# An antibody Fv against a polysaccharide lyase beta-sandwich protein

The target was a polysaccharide lyase beta-sandwich domain-containing protein from an unclassified Streptomyces.

Target sequence: MCIRDRLAAAPPVELVADSTAVHAVRRGADGLLAANFWRAGSARELRCDGPASVLVRPKGRTVAIALSDPTQLRSTVVVELAGRGLTLASGGPRVSAARTPGGIRITADTSGLNGATLDLTLKRS

Starting binder, with heavy (HC) and light (LC) chains each numbered sequentially: VH: QVQLVQSGSELKKPGASVKVSCKASGYTFTVGYMHWVRQAPGQGLEWMGWIDTGSGETTYADDFKGRFVFSLDTSVSTAYLQISSLKAEDTAVYYCARSTPLGVAILYWGQGTLVTVSS VL: DIVMTQSPLSLPVTPGEPASISCKSSQSVKQGLLGDNALAWYLQKPGQSPQLLIYWADDRASGVPDRFSGSGSGTDFTLKISRVEAEDVGVYYCKQGGLISAFGQGTKLEIK

A model of the two together, with the target as the first chain:
């Protein structure tokens, strides 16, 4: 038993949603949640109102989110994320957010992006 | 603006079935969880489980695995609770309720549907 | 399944006096990205559907008076009412969130 056994092991990846609406995995090492939505649905703390690709990465007291509309047919994507004290730290003019009792609702203008990724950061107070 | 309106009370005999409806309005129905909660007369609230209104996936509390079935009709923004092989102990008010992700906060409750099972 | 245990189950209070309700869970209620306490408190007034009072253990829901406060972490939680008013009569429930959930038994608050 040596370094090779330790290096060959990938961080555990848990399948957290596998349905007709959403496929999502969580990486145990850092808590990354990666979700592909084919229609409205939920994956653990994450909800989406329609087709989207969403990556959620916690980094200490911040949360980095990357989202896109691979269909290129949507003008607005709405994502909800559960968490205490979440606010929008950065995201540019296409992104707005509203606090909810259980977390935060993020509204993203995806019109004209042609499937490009929007990046945003939440913070925790 | 968000409303959950449930079907009217039911009087049933043991062995029958009942289907309670919960019509949602004021939000995108297919985003979120719909919970079902039972309250027997004079008793506390019992969480029965939830259905993901986008995917149709269900989770039932242990005591509600079997005769209790959650379903949806997304074309009319309606969730259903079906109870088969009714027993007198199923007499209760049944609530539908909408929560935030992870079920942390249940913000909106239906008015409740009384199901009475007696011979 | 998780068991939520409330005490007391019956709580008679003189108007203007404080009240305190305990809720203990069989497992930690910390959940989500950041391990927050997924614990909520509800009030069911006579003849009504339940209403949310507190979420994330200590955050008051919109419109809830500041005489209501929540505290606790992990498995032990408390709801306090600094001065009970007649409109506070009803049954108080704690509930943990998550994929599998449960309510406490309820605490009936009455004016004596």
């Amino acid at each position: 038993m040596c370094i090779r056994d330790r290096l060959a092991a990938a961080p555990p990846v848990e399948l957290v949603a596998d349905s007709t609406a959403v496929h999502a995995v969580r990486r145990g090492a850092d808590g990354l949640l990666a979700a592909n939505f084919w229609r409205a649905g939920s994956a653990r703390e994450l909800r989406c109102d329609g087709p989207a690709s969403v990556l959620v990465r916690p980094k200490g007291r911040t949360v980095a989110i990357a989202l896109s509309d691979p269909t290129q047919l949507r003008s607005t994507v709405v994502v909800e994320l559960a968490g205490r004290g979440l606010t929008l730290a950065s995201g540019g003019p296409r992104v707005s957010a509203a606090r909810t009792p259980g977390g935060i609702r993020i509204t993203a203008d995806t019109s004209g992006l042609n499937g490009a990724t929007l990046d945003l950061t939440l913070k925790r107070s | 603006q968000v409303q959950l309106v449930q079907s009217g009370s039911e009087l049933k005999k043991p062995g029958a079935s009942v289907k309670v409806s919960c019509k949602a309005s004021g939000y995108t129905f297919t985003v979120g969880y719909m919970h079902w909660v039972r309250q027997a007369p004079g008793q506390g609230l019992e969480w029965m489980g939830w259905i993901d209104t986008g995917s149709g996936e269900t989770t039932y509390a242990d005591d509600f695995k079997g005769r209790f079935v959650f379903s949806l009709d997304t074309s009319v923004s309606t969730a259903y609770l079906q109870i088969s092989s009714l027993k007198a102990e199923d007499t209760a008010v049944y609530y539908c309720a909408r929560s935030t992700p992870l079920g942390v906060a249940i913000l909106y409750w239906g008015q409740g549907t009384l199901v009475t099972v007696s011979s | 399944d998780i068991v939520m245990t409330q005490s007391p189950l019956s709580l008679p209070v003189t108007p203007g006096e404080p009240a305190s309700i305990s809720c203990k869970s069989s497992q930690s209620v910390k959940q989500g990205l950041l391990g927050d306490n997924a614990l909520a408190w509800y009030l069911q007034k006579p003849g009504q559907s339940p209403q949310l009072l507190i979420y994330w253990a200590d955050d008051r829901a919109s419109g809830v008076p500041d005489r209501f406060s929540g505290s606790g972490s992990g498995t032990d939680f408390t709801l306090k009412i600094s001065r009970v008013e007649a409109e506070d009569v009803g049954v108080y429930y704690c509930k943990q969130g998550g994929l599998i959930s449960a309510f406490g038994q309820g605490t009936k608050l009455e004016i004596k």

All structures and binding outcomes here are computed predictions, with no measurements behind them.

## The HC third loop

The HC p.Pro101Tyr mutant kept its predicted affinity. Tyrosine preserved proline's packing on target Arg47, Glu80 and Ala82 and added a hydrogen bond to Glu80. Lost contacts at HC Asp52 and Leu102 may have offset this, and the starting design remained the incumbent.

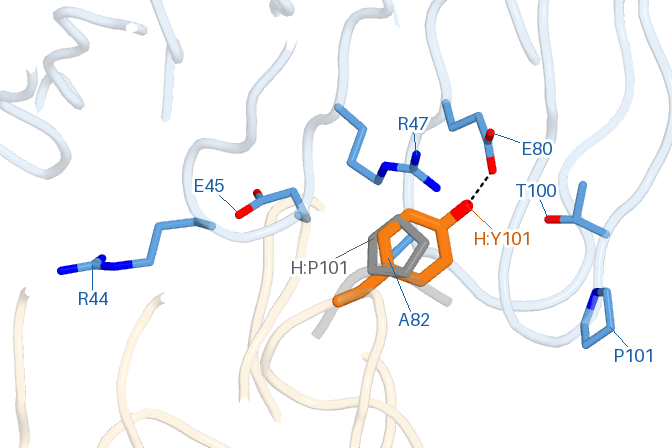
HC p.Pro101Tyr near target Arg47, Glu80 and Ala82, with the old side chain gray, the new orange and target residues blue. In every panel, a dashed line is a polar contact in that particular model; a bond that most other predictions lack is treated as absent in the text.

With HC p.Leu107Asn, predicted affinity improved, giving a new incumbent. Leucine had packed on target Pro101; asparagine only grazed it, while HC Ala105 took up the contact. Shedding the leucine perhaps let the loop settle differently.

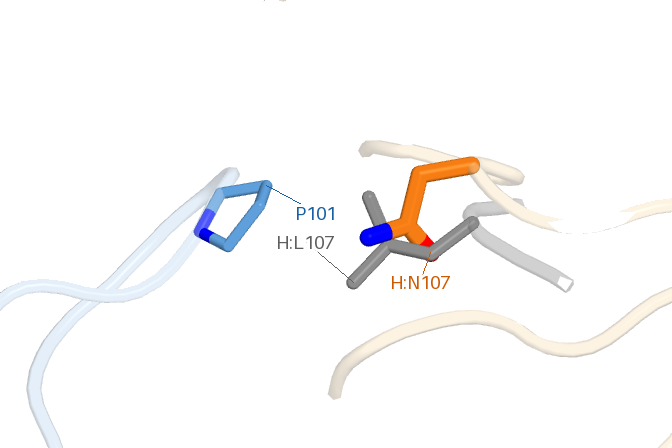
HC p.Leu107Asn beside target Pro101.

Together, HC p.Met34Ile, HC p.Pro101Val and LC p.Gly32Lys were modelled as affinity-enhancing and were carried forward. Valine extended the packing from target Glu80 to Ala82. Lysine formed a salt bridge with target Glu14 and a backbone hydrogen bond to Glu45, despite lying near the positive Arg44. HC position 34 made no lasting contact either way. No change could be credited alone.

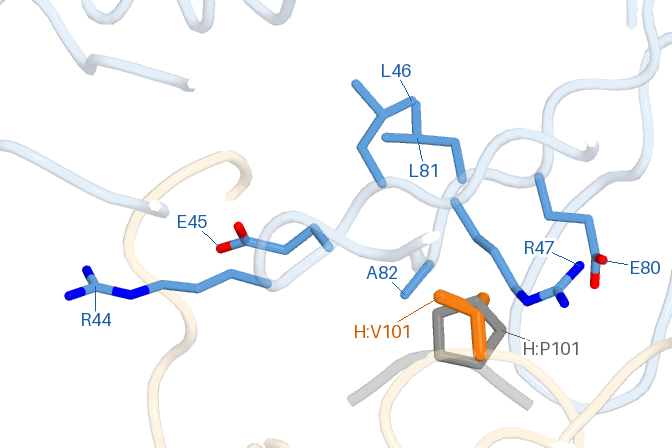
HC p.Pro101Val near target Glu45, Leu46, Glu80 and Ala82.

## Around target Ser42 and Arg47

The mutant combining HC p.Tyr33Phe, LC p.Asn37Asp and LC p.Leu99Glu was predicted to keep its affinity and was not adopted. Without the hydroxyl, HC position 33 lost its hydrogen bond to target Ser42, while glutamate gained a salt bridge with target Arg44, possibly an even trade. LC position 37 stayed out of contact.

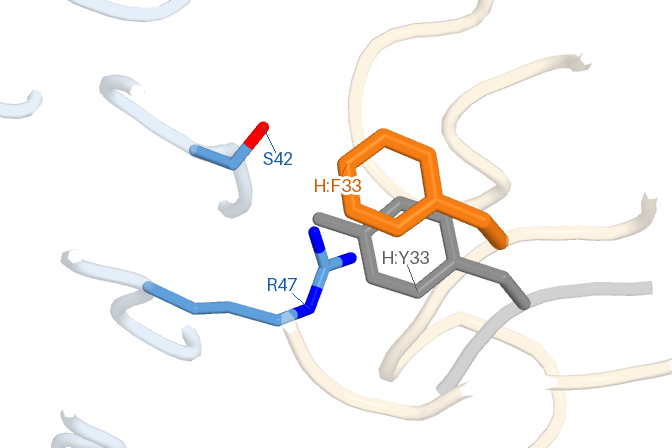
HC p.Tyr33Phe near target Ser42 and Arg47.

For HC p.Val31Leu, p.Gly54Ser and p.Asn107Gly, computed affinity stayed level with the incumbent, which stood. Leucine packed on target Arg105, and serine packed on Ala40 and hydrogen-bonded to Arg47, firming up marginal contacts. Glycine made no steady contact, suggesting that asparagine itself had not been essential.

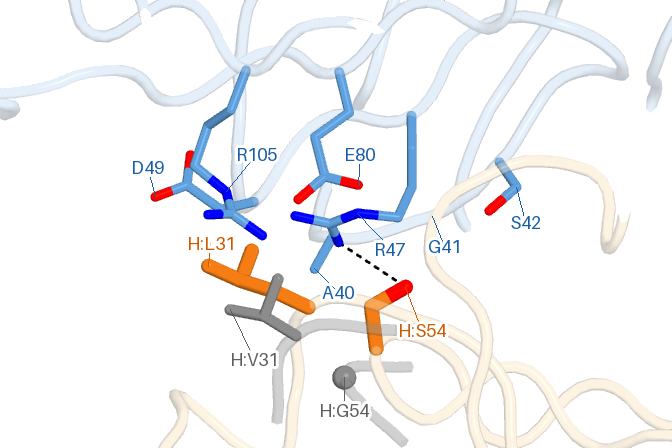
HC p.Val31Leu and p.Gly54Ser near target Ala40, Arg47 and Arg105.

## The LC loops and their HC neighbours

The set LC p.Leu33Val, p.Asp36Trp and p.Leu99Val was modelled as strongly affinity-reducing and was discarded. The shorter Val33 lost leucine's contacts with target Leu33, Glu45 and Val56, and Val99 no longer reached target Arg44. Tryptophan added packing but gave up aspartate's salt bridge to target Arg124 and hydrogen bond to the Arg84 backbone. Bulk apparently could not make up for these losses.

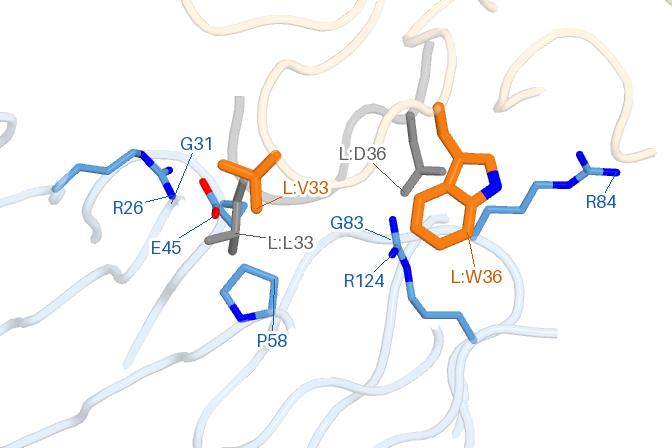
LC p.Leu33Val and p.Asp36Trp near target Glu45, Pro58, Arg84 and Arg124.

A mutant carrying HC p.Thr30Val, HC p.Tyr33Pro and LC p.Tyr55Phe kept its predicted affinity, leaving the incumbent in place. HC position 30 bonded to target Arg47 through its backbone, which valine could do equally well. Proline lost tyrosine's contacts with target Ser42 and Arg47, and the LC ring shifted from target Gly102 to Pro101.

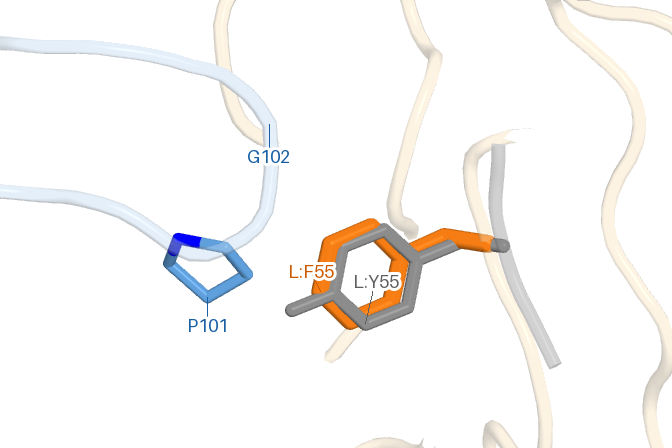
LC p.Tyr55Phe beside target Pro101 and Gly102.

Under LC p.Asp58Ser alone, predicted affinity was retained, and the incumbent stayed. A hydrogen bond replaced the salt bridge to target Arg84. The charge was probably dispensable because LC Asp59 also served that arginine.

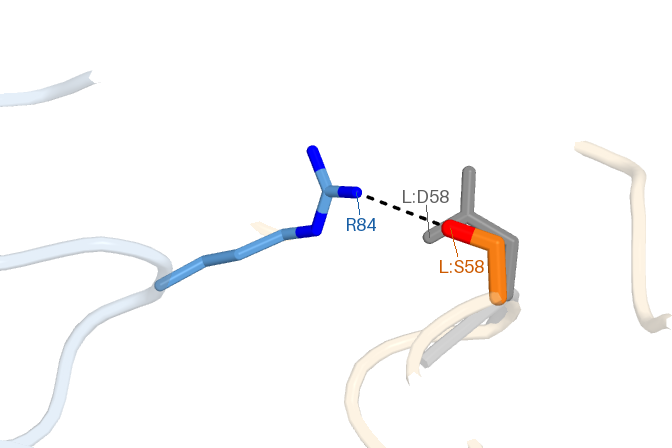
LC p.Asp58Ser beside target Arg84.

The combination of HC p.Val31Ser, HC p.Val104Ala and LC p.Asp58Ser was computed to enhance affinity and became the incumbent. Ser31 made a backbone hydrogen bond to target Arg47, which valine had only brushed. Ala104 newly packed on target Gly102, and HC Thr100 bonded to target Glu80. Ser58 again bonded to Arg84; since it had been neutral alone, the smaller HC side chains probably contributed.

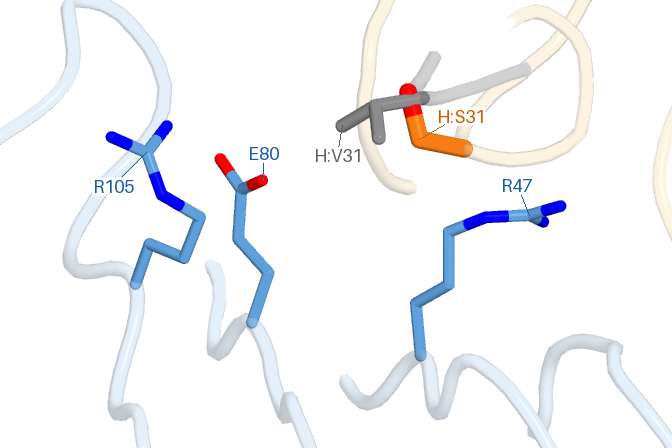
HC p.Val31Ser near target Arg47, Glu80 and Arg105.

## The target's Arg44 to Arg47 stretch and its flanks

The HC p.Gly32Asp, p.Leu102Gln and p.Ala104Phe mutant lost predicted affinity and was dropped. Glutamine added contacts around target Arg44, but aspartate lost glycine's backbone bond to target Arg47, despite its complementary charge. Phenylalanine lost alanine's packing on target Gly102. HC positions 32 and 104 may have had little room.

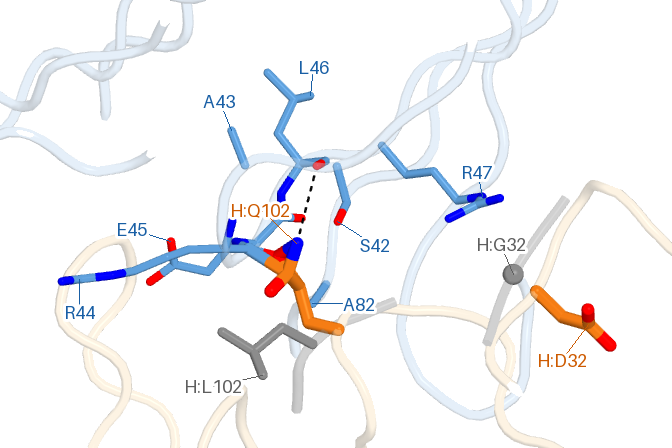
HC p.Leu102Gln and p.Gly32Asp near target Arg44, Glu45 and Arg47.

With LC p.Lys32Tyr, p.Leu34Asn and p.Tyr55Ile, computed affinity fell far below the incumbent's. Tyr32 kept the backbone bond to target Glu45 and added contacts with Arg26. However, polar Asn34 lost leucine's packing on target Val63 and Leu86, and Ile55 scarcely reached target Pro101. Lost hydrophobic contact was a plausible cause.

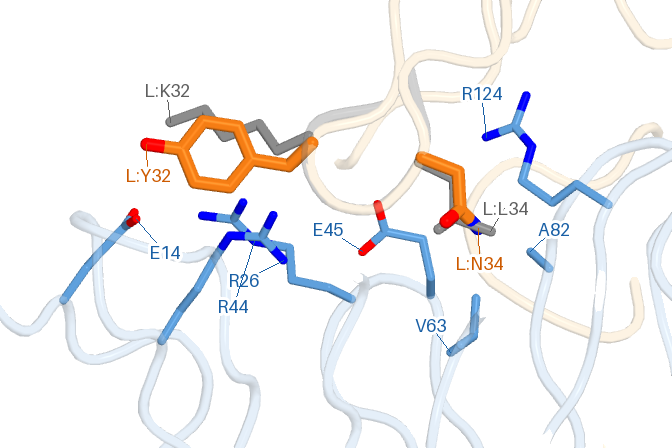
LC p.Leu34Asn and p.Lys32Tyr near target Arg26, Glu45, Val63 and Arg124.

The trio LC p.Lys32Asp, p.Asp36Thr and p.Trp56Gln was modelled as sharply affinity-reducing. Asp32 gained a salt bridge with target Arg44, but Thr36 lost the bonds to target Arg84 and Arg124. Glutamine hydrogen-bonded to the target backbone but gave up tryptophan's packing on Ala82 and Gly83, a flat surface likely suited to a ring.

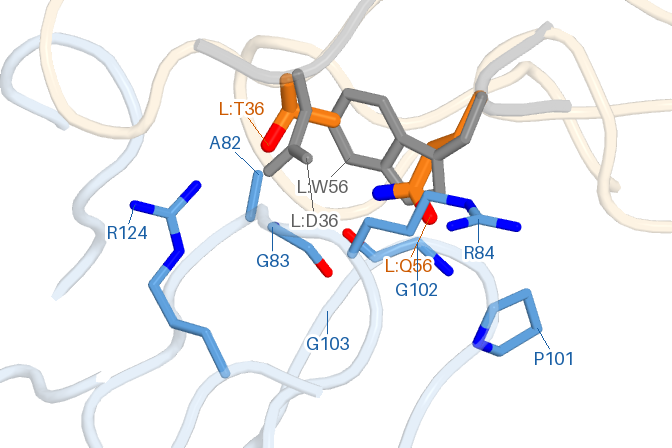
LC p.Trp56Gln and p.Asp36Thr near target Ala82, Gly83, Arg84, Gly102 and Arg124.

The mutant with HC p.Tyr33Phe, p.Thr100Ile and p.Leu102Pro was predicted to lose affinity. Removing the hydroxyls at positions 33 and 100 cost their hydrogen bonds to target Ser42 and Glu80. Proline packed on target Ser42, Arg44 and Glu45, while HC Val101 lost Glu45 and Leu46.

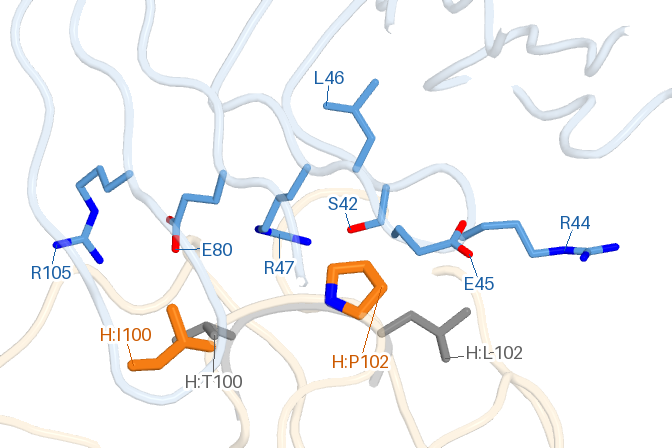
HC p.Leu102Pro and p.Thr100Ile near target Ser42, Arg44, Glu45 and Glu80.

For HC p.Thr100Ile, HC p.Leu102Pro and LC p.Leu99Glu, predicted affinity was retained without displacing the incumbent. Isoleucine packed on target Glu80, while neither proline nor glutamate held the leucines' contacts with Arg44. Keeping HC Tyr33 or adding the glutamate may have separated this mutant from the previous one; the contacts did not settle it.

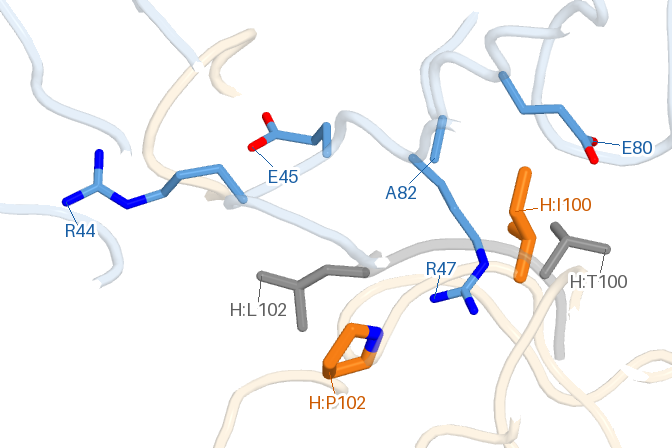
HC p.Thr100Ile and p.Leu102Pro near target Arg44 and Glu80.

## Target Arg124 and Arg47

LC p.Asp36Gly was computed to be affinity-reducing. Glycine lost the packing on target Gly83 and Arg84, the bond to the Arg84 backbone and the salt bridge with Arg124. This single change isolated the aspartate's value, and suggested that its removal had contributed to the declines of the tryptophan and threonine mutants.

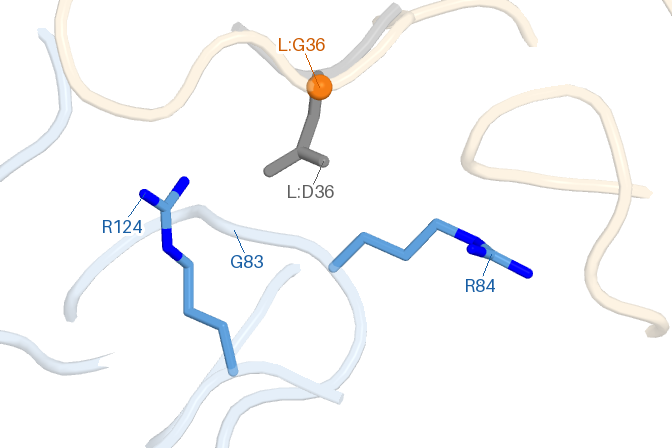
LC p.Asp36Gly near target Gly83, Arg84 and Arg124.

The HC p.Thr30Asn, p.Ser31Gln and p.Gly54Lys mutant lost predicted affinity. Asn30 kept its backbone bond to target Arg47, but Gln31 traded its own for packing on Arg105. Lysine packed on target Ala40 and brought positive charge toward Arg39 and Arg47. That may have displaced its loop, since HC Asp52 and Ser55 lost hydrogen bonds.

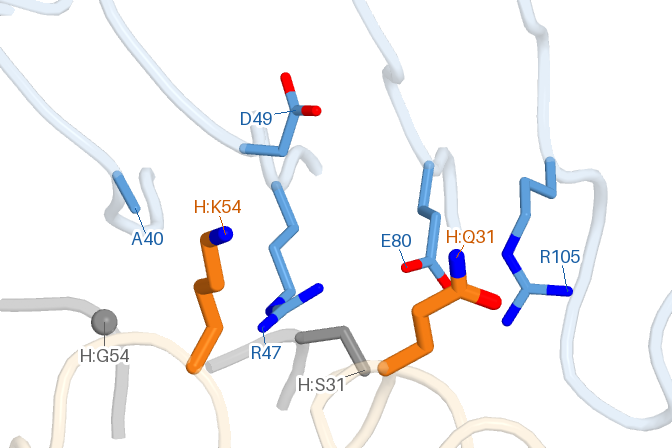
HC p.Gly54Lys and p.Ser31Gln near target Ala40, Arg47 and Arg105.

## What the target favored

The best design carried HC p.Val31Ser, p.Met34Ile, p.Pro101Val, p.Val104Ala and p.Leu107Asn, with LC p.Gly32Lys and p.Asp58Ser. Its interface was confidently modelled, and its predicted binding far exceeded that of the start.

Final sequence: VH: QVQLVQSGSELKKPGASVKVSCKASGYTFTSGYIHWVRQAPGQGLEWMGWIDTGSGETTYADDFKGRFVFSLDTSVSTAYLQISSLKAEDTAVYYCARSTVLGAAINYWGQGTLVTVSS VL: DIVMTQSPLSLPVTPGEPASISCKSSQSVKQKLLGDNALAWYLQKPGQSPQLLIYWASDRASGVPDRFSGSGSGTDFTLKISRVEAEDVGVYYCKQGGLISAFGQGTKLEIK

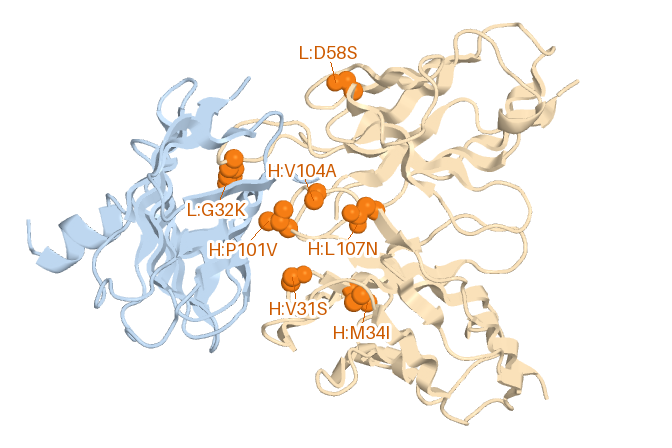
The final complex, with the target pale blue, the binder pale orange and changed side chains as orange spheres.

On the LC, the predictions most clearly favored Asp36, facing target Arg124 and the Arg84 backbone. Combined mutants also pointed to leucines at 33 and 34 against target Val56, Pro58, Val63 and Leu86, and to aromatic rings at 55 and 56 over target Pro101 and Ala82 to Arg84. Beside LC Asp59, a polar serine sufficed at 58.

On the HC, they favored small residues at 31 and 32, where the backbone bonded to target Arg47, alongside Asp52 pairing with Arg47 and Ser42. Compact Val101 and Ala104 suited target Ala82 and Gly102.

The predictions disfavored replacing LC Asp36 and, less certainly, trimming the LC hydrophobic side chains or putting bulky or charged residues at HC 31, 32, 54 and 104 in the combinations tried. An added hydrogen bond or salt bridge often brought no predicted gain when existing contacts were lost alongside it.